# Reading the interface of a minibinder for tRNA-specific adenosine deaminase

The target was tRNA-specific adenosine deaminase.

Target sequence: MFDNQYMNIALSEAKKAYDKGEIPVGCIIVQQPSGIIVAQSHNLSETQKNPNLHAEMIAINEACSKLDSKNLANCDIYVTLEPCVMCASAISNARIKRLFYSCPDVKQGGVENGVRFYTTASCFHRPEIYNEILSSESLGLITSFFRKIRTNKI

Starting binder sequence: SKELEDVSRLLAFYYKYLRKGLELNEQEKEDLKEIFGFESLEEVEEWLPEVREFYKEYYGDPNQ

Computed backbone of the complex, before any changes:
Amino acid sequence: MFDNQYMNIALSEAKKAYDKGEIPVGCIIVQQPSGIIVAQSHNLSETQKNPNLHAEMIAINEACSKLDSKNLANCDIYVTLEPCVMCASAISNARIKRLFYSCPDVKQGGVENGVRFYTTASCFHRPEIYNEILSSESLGLITSFFRKIRTNKI
Amino acid sequence: SKELEDVSRLLAFYYKYLRKGLELNEQEKEDLKEIFGFESLEEVEEWLPEVREFYKEYYGDPNQ
């Protein structure tokens, strides 16, 4: 069942990033078939001065810690923006079963845009990919973030 | 769609100009003019150092 509730939770995480002056990207990881959320995160790269602390990277680390496993093969990941190549590779390394993302990223995306990591010879595990889930909502949040930047009101 | 292209260009601006401290080319400045509704490229060029200085004060110098 691919209902919108999980992406809505990822969007609420994105709103937390928005409130901190971060690019509003949120992420959750769901263990299946139970439907239990084993990670919830948002972008913290500016807040923690670490360029690799994308929502997906934080969520994967959290899920692995909570499940005491480096293998997330029973898990789905929901993220509000198309993963970049770093995060697309991390999702593959974790053996995540399904990737759900909201807003495409034409310039810096690594899944259906850019290098399209999962089509490359370097990719040994490809998740099932589902895109554009609640994409208008994610797009609106990112647009609002840049309106704040336009007026210098973080 | 246009909205998708605009968001992608805004994300690239954020990464290139604010995060990496690199300079924008003329087309990228024209993109910001269109997206943000500036009346001229001169307004964009006046605004760019102001927003970079704001981000530097808020998050620190991206080149440090």

All structures and binding outcomes here were predicted by computation, and none has been measured.

## Helices 1 and 3 and the loop at Phe38

Trial 1 made the binder mutations Leu11→Glu and Tyr59→His. Leu11, in helix 1, had nestled against target Ile23, Leu81 and Phe146. Tyr59, in helix 3, had touched target Glu46 and hydrogen-bonded to the target backbone at Lys20 and Gly21. The predicted consequence was weaker binding than the starting design's. The variant could not be placed reliably on the target, so its contacts were unknown. Burying a carboxylate among hydrophobic side chains was probably costly, and histidine may have been too short to reach the backbone.

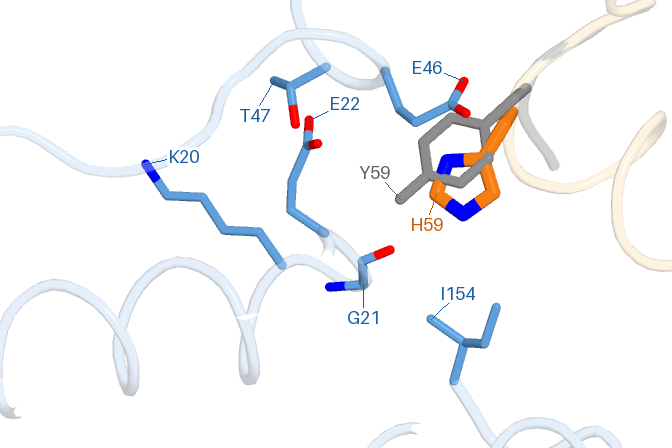
Tyr59→His overlaid on the earlier pose near target Lys20, Gly21 and Glu46, with the old side chain gray, the new one orange and target residues blue. The close-ups each come from a single predicted structure, whose polar contacts are dashed; some don't hold up in repeat predictions, and the text doesn't count them.

Trial 2 returned to the start with Ala12→Tyr in helix 1 and Phe54→Gln in helix 3. Ala12 had touched target Lys107, and Phe54 had rested on target Ile154. The variant was modelled as a worse binder than the best design so far, and its position was uncertain. Tyrosine may have crowded a space suited to alanine, though the loss of the ring at position 54 could also have contributed.

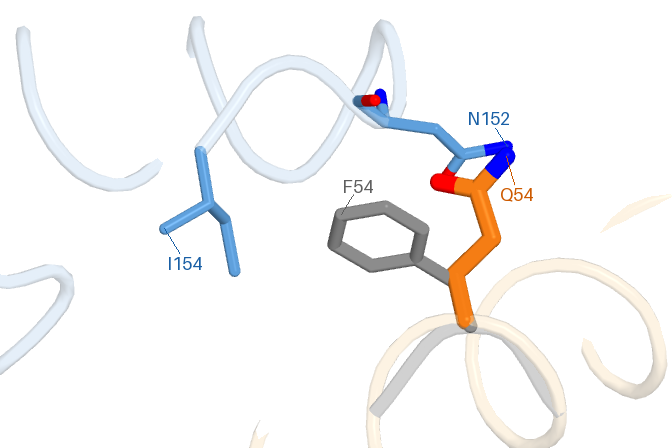
Phe54→Gln overlaid on the earlier pose, beside target Asn152 and Ile154.

Trial 3 combined Trp47→Glu and Tyr59→Asn, both in helix 3. Trp47 had lain against target Ile149 and Arg150, while Tyr59 had reached the target's Gly21 loop. This variant was expected to fall short of the start in binding. No dependable arrangement of the complex emerged. Glutamate might in principle pair with arginine, but neither small polar replacement was likely to cover the surface that an aromatic ring had.

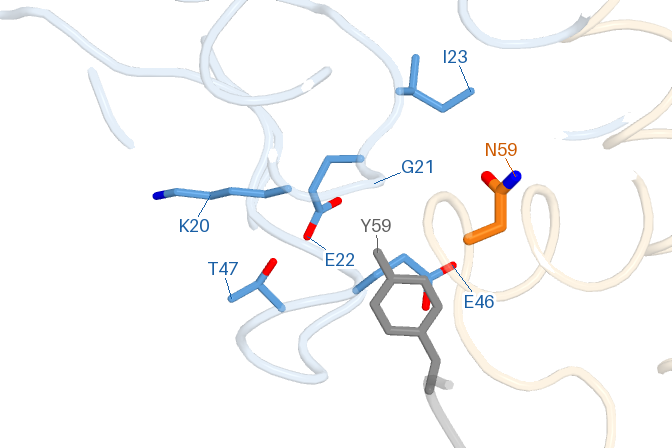
Tyr59→Asn overlaid on the earlier pose, near target Lys20, Gly21 and Glu46.

Trial 4 introduced Tyr14→Val and Leu18→Met in helix 1. Tyr14 had contacted target Ile23, Phe145 and Phe146 and hydrogen-bonded to target Glu46, whereas Leu18 had no lasting partner on the target. The new sequence was predicted to bind more loosely, with no clear docking position. Valine was the likelier cause, since it offered neither a ring for the hydrophobic patch nor a hydroxyl for the glutamate, but the mutations were not tested apart.

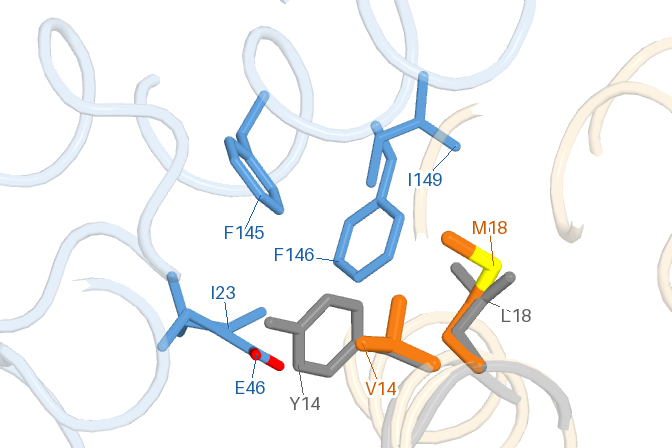
Tyr14→Val and Leu18→Met overlaid on the earlier pose, with target Ile23, Glu46, Phe145 and Phe146.

Trial 5 paired Ser8→Ala with Tyr59→Phe. Ser8, in helix 1, had touched target Val106 and Lys107 and hydrogen-bonded to the Val106 backbone, much as Tyr59 had at target Lys20 and Gly21. The computed outcome was a less stable complex, and its geometry was unresolved. Each mutation removed only a hydroxyl, which suggested that hydrogen bonding to the target backbone mattered at one or both sites.

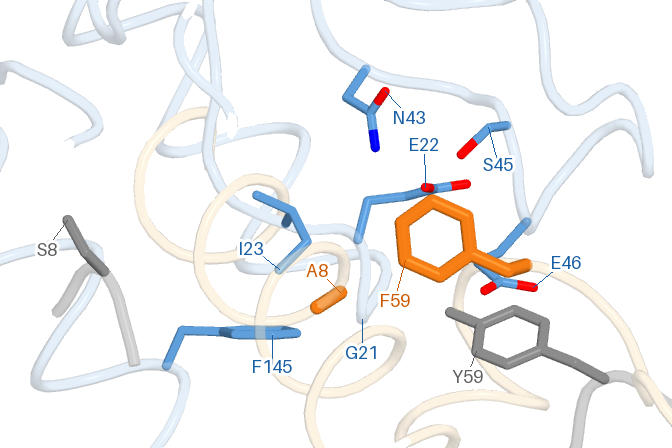
Tyr59→Phe and Ser8→Ala overlaid on the earlier pose, with target residues including Gly21, Ile23 and Glu46.

Trial 6 made Leu11→Ser and Phe38→Gln. Leu11 had occupied the hydrophobic patch around target Leu81, and Phe38, in a binder loop, had leaned on target Arg150. Predicted affinity was lower, so the start remained the best design so far. The new contacts could not be assigned with confidence. Both mutations exchanged a hydrophobic side chain for a polar one, probably giving up useful packing.

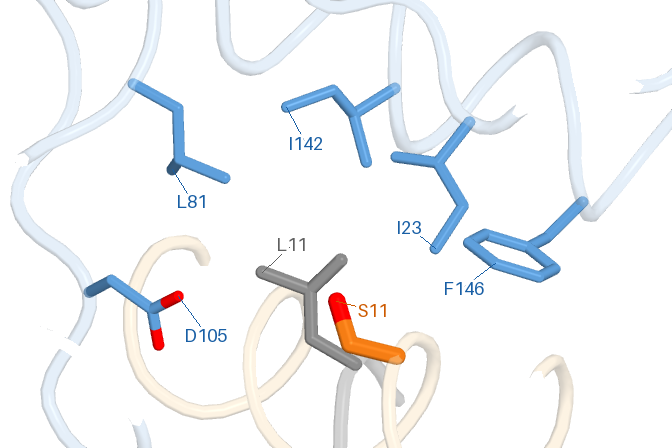
Leu11→Ser with target Ile23, Leu81, Ile142 and Phe146.

## Along the target's Pro104–Gln108 loop and C-terminal end

Trial 7 introduced Tyr15→Asp in helix 1 and Phe54→Lys in helix 3. Tyr15 had lain against target Gln108, and Phe54 against target Ile154. The predicted consequence was greatly strengthened binding, and both mutations were carried forward. Asp15 only grazed target Gln108, while Lys54 met target Asn152. Binder Tyr55 also gained packing and a hydrogen bond with target Glu46. Charged side chains may have suited these polar loop residues and let helix 3 settle differently, but neither mutation could be credited alone.

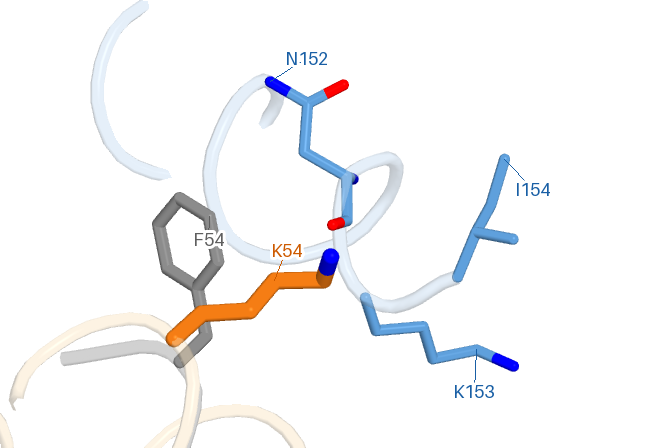
Phe54→Lys beside target Asn152, Lys153 and Ile154.

Trial 8 added Ser8→Gln and Phe38→Trp to that design. Ser8 had hydrogen-bonded to the backbone of target Val106, and Phe38 had touched target Arg150. The variant was modelled as a far worse binder than the best design so far. Gln8 bonded to the target backbone at Pro104 and Val106 and touched target Asp105 in place of Lys107, while Trp38 stayed on Arg150. Elsewhere, binder Glu3 and Val7 reached target Thr143, binder Trp47 bonded to target Asn152, and binder Glu5 lost target Val106. These contacts did not explain so large a drop, a reminder that extra hydrogen bonds need not mean a better fit.

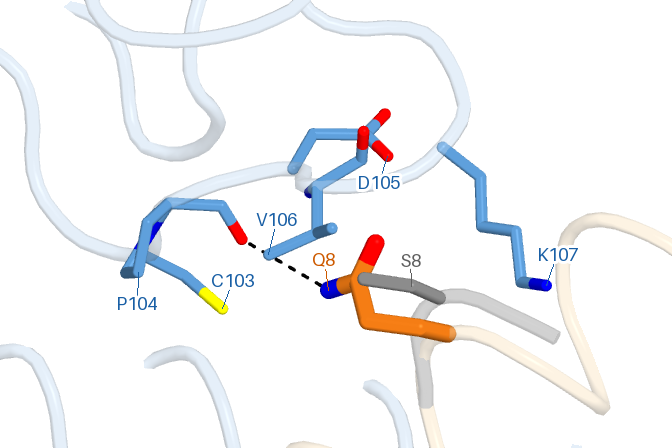
Ser8→Gln beside target Pro104, Asp105, Val106 and Lys107.

Trial 9 combined Asp15→Pro with Trp47→Phe. Asp15 had just brushed target Gln108, and Trp47 had covered target Ile149 and Arg150. The variant was expected to fall far short of the trial 7 design in binding, and it found no convincing position on the target. Proline lacks the backbone amide hydrogen that a helix relies on, so it may have distorted helix 1. The smaller ring at position 47 may also have cost packing.

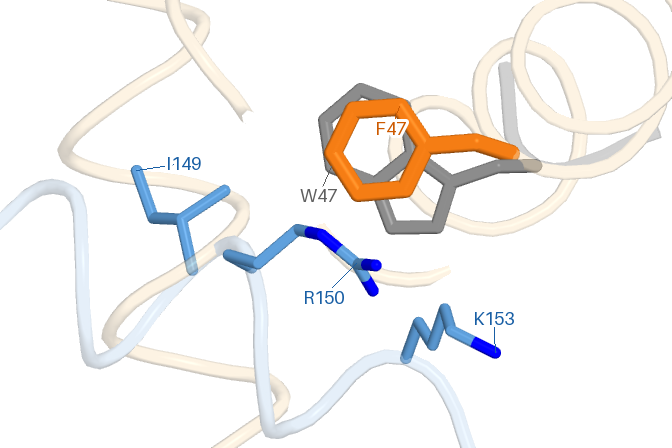
Trp47→Phe overlaid on the earlier pose, near target Ile149, Arg150 and Lys153.

## Around binder Leu11 and Trp47

Trial 10 made Leu11→Asp and Glu50→Asp. Leu11 had by now contacted target Ile142 as well as Ile23, Leu81 and Phe146, while Glu50, in helix 3, had no consistent target contact. This sequence was predicted to bind much more loosely, and its placement was unreliable. As with glutamate and serine at position 11, the simplest reading was that a polar group had to shed water for a hydrophobic patch that offered little in return.

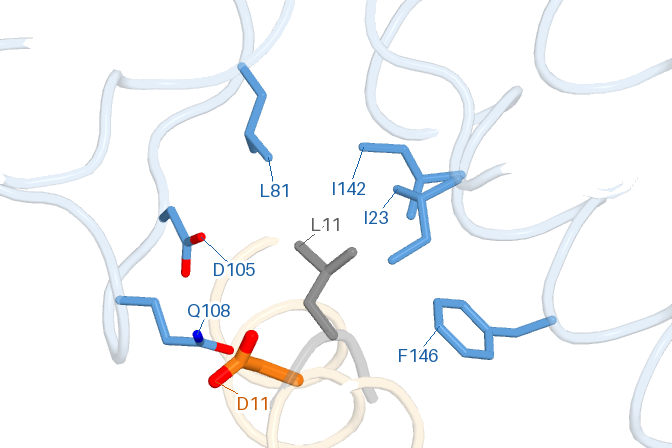
Leu11→Asp overlaid on the earlier pose, among target Ile23, Leu81, Ile142 and Phe146.

Trial 11 paired Trp47→Val with Tyr59→Asn. The tryptophan had rested on target Ile149 and Arg150, and the tyrosine had bridged the target's Gly21 loop and Glu46. The computed outcome was a strongly destabilized complex with no well-defined structure. As in trial 3, shortening both side chains probably loosened helix 3 at two separate points, even though position 47 stayed hydrophobic this time.

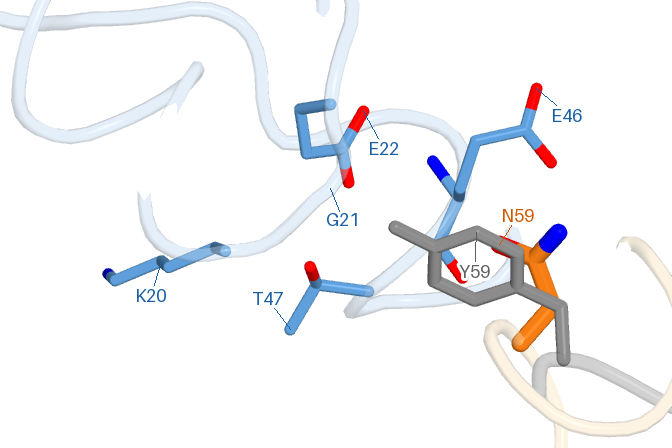
Tyr59→Asn overlaid on the earlier pose, with target Lys20, Gly21, Glu22 and Glu46.

Trial 12 introduced Trp47→Phe and Lys54→Phe, the latter restoring the starting residue. Trp47 had contacted target Ile149 and Arg150, and Lys54 had touched target Asn152. Predicted affinity was far lower, leaving the trial 7 design in place. No trustworthy contacts could be read. Together with trial 9, this hinted that phenylalanine could not stand in for tryptophan, although a second mutation might have explained either result.

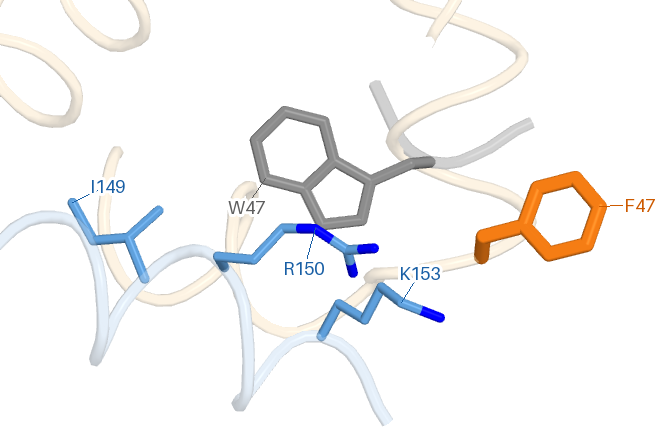
Trp47→Phe overlaid on the earlier pose, beside target Ile149 and Arg150.

## The N-terminal turns of helix 1 and the length of helix 3

Trial 13 made Leu4→Ile and Arg9→Lys in helix 1. Leu4 had sat against target Pro104 and Leu139, and Arg9 against target Lys107. The predicted consequence was stronger binding, and both mutations were kept. Ile4 retained the same partners, while Lys9 scarcely reached Lys107. Binder Tyr14 regained its hydrogen bond to target Glu46 and binder Asp15 settled against target Gln108, although binder Arg19 lost its packing on Glu46. Since both mutations preserved side-chain character, a small adjustment in how helix 1 sat was a plausible explanation.

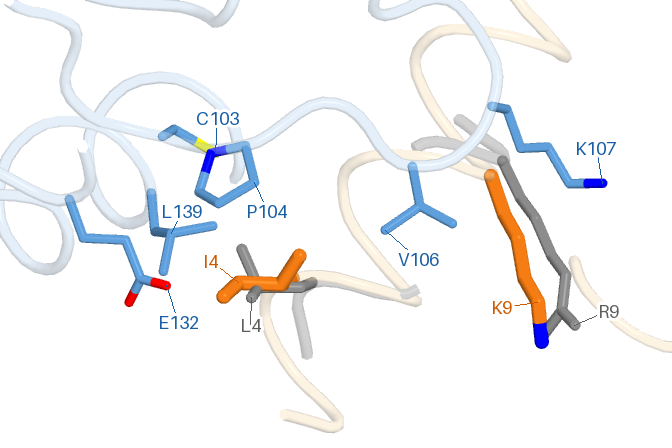
Leu4→Ile and Arg9→Lys with target Pro104, Val106, Lys107 and Leu139.

Trial 14 added Lys54→Tyr and Tyr59→Phe. In the updated design, Lys54 had touched target Ile154, and Tyr59 had contacted target Glu46 and bonded to the backbone of target Gly21. The variant was modelled as a much worse binder than the best design so far, with an uncertain orientation. Losing the Tyr59 hydroxyl was a likely contributor, as in trial 5, though returning a ring to position 54 may also have hurt.

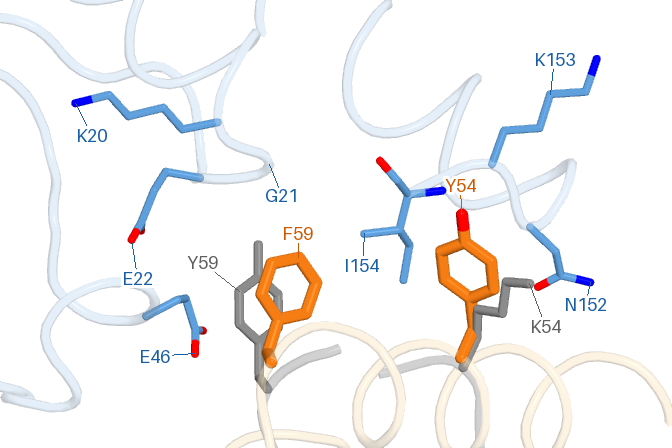
Tyr59→Phe and Lys54→Tyr overlaid on the earlier pose, with target Gly21, Glu46, Asn152 and Ile154.

Trial 15 combined Ser8→Trp with Tyr58→Val. Ser8 had fitted against target Val106 and Lys107, and Tyr58, in helix 3, had touched target Ile154. The variant was expected to fall well short of the trial 13 design in binding. It could not be positioned with confidence. Tryptophan was probably too bulky for serine's close approach to the target backbone, and valine may have been too short to reach Ile154.

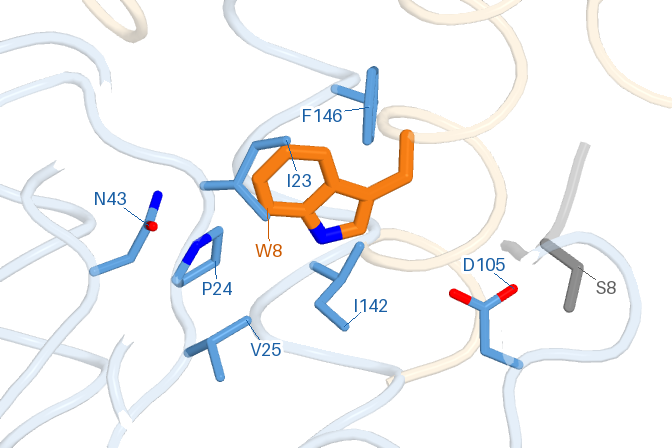
Ser8→Trp overlaid on the earlier pose, with target residues including Ile23, Asp105, Ile142 and Phe146.

Trial 16 made Pro49→Lys and Tyr58→Lys in helix 3. Pro49 had no persistent contact with the target, while Tyr58 had rested on target Ile154. This sequence was predicted to bind more tightly than the trial 13 design, and both mutations were retained. Lys49 likewise found no steady partner, Lys58 kept the contact with Ile154, and binder Val51 joined it there. Removing proline may have steadied the helix, and lysine's long aliphatic stem could have supplied the packing, but their contributions were not separated.

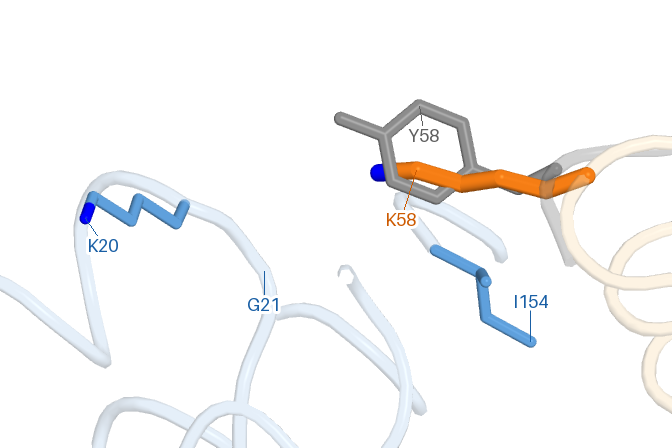
Tyr58→Lys with target Lys20, Gly21 and Ile154.

## The whole interface

The best design overall came from trial 16 and carried Leu4→Ile, Arg9→Lys, Tyr15→Asp, Pro49→Lys, Phe54→Lys and Tyr58→Lys. It was predicted to bind far better than the start, with a confidently modelled interface.

Final binder sequence: SKEIEDVSKLLAFYDKYLRKGLELNEQEKEDLKEIFGFESLEEVEEWLKEVREKYKEKYGDPNQ

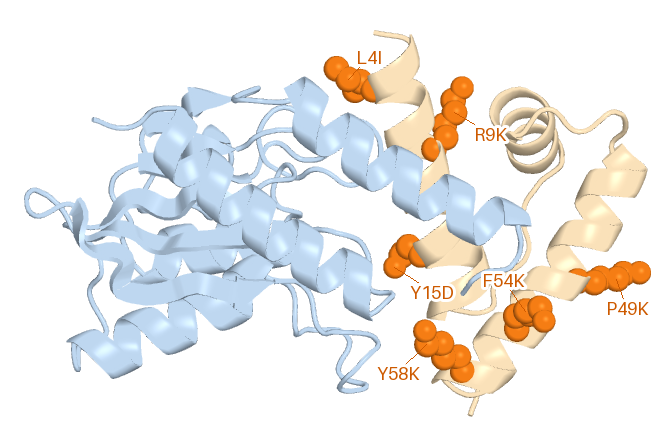
The final complex, with the target pale blue, the binder pale orange and side chains that differ from the start as orange spheres.

Because every trial changed two residues, the preferences at single positions remained inferences. The predictions favored a hydrophobic face on binder helix 1, with Val7, Leu10, Leu11, Phe13 and Tyr14 covering the patch around target Ile23, Ile142 and Phe146. Binder Phe36, Phe38 and the large ring of Trp47 extended that packing to the region of target Ile149 and Arg150.

They also favored precisely placed polar groups: a small hydroxyl-bearing residue at binder position 8 for the target Val106 backbone, and tyrosine at 59 for the target Gly21 backbone. Target Glu46 took hydrogen bonds from binder Tyr14 and Tyr55 and a salt bridge from binder Arg19. Binder positions 15, 54 and 58 did not need their rings, and the best design had charged residues at all three.

The predictions disfavored variants with a polar residue at binder position 11, a smaller side chain at 14 or 47, any tested replacement for Ser8, Phe38 or Tyr59, a bulky ring at 12, or a proline within helix 1.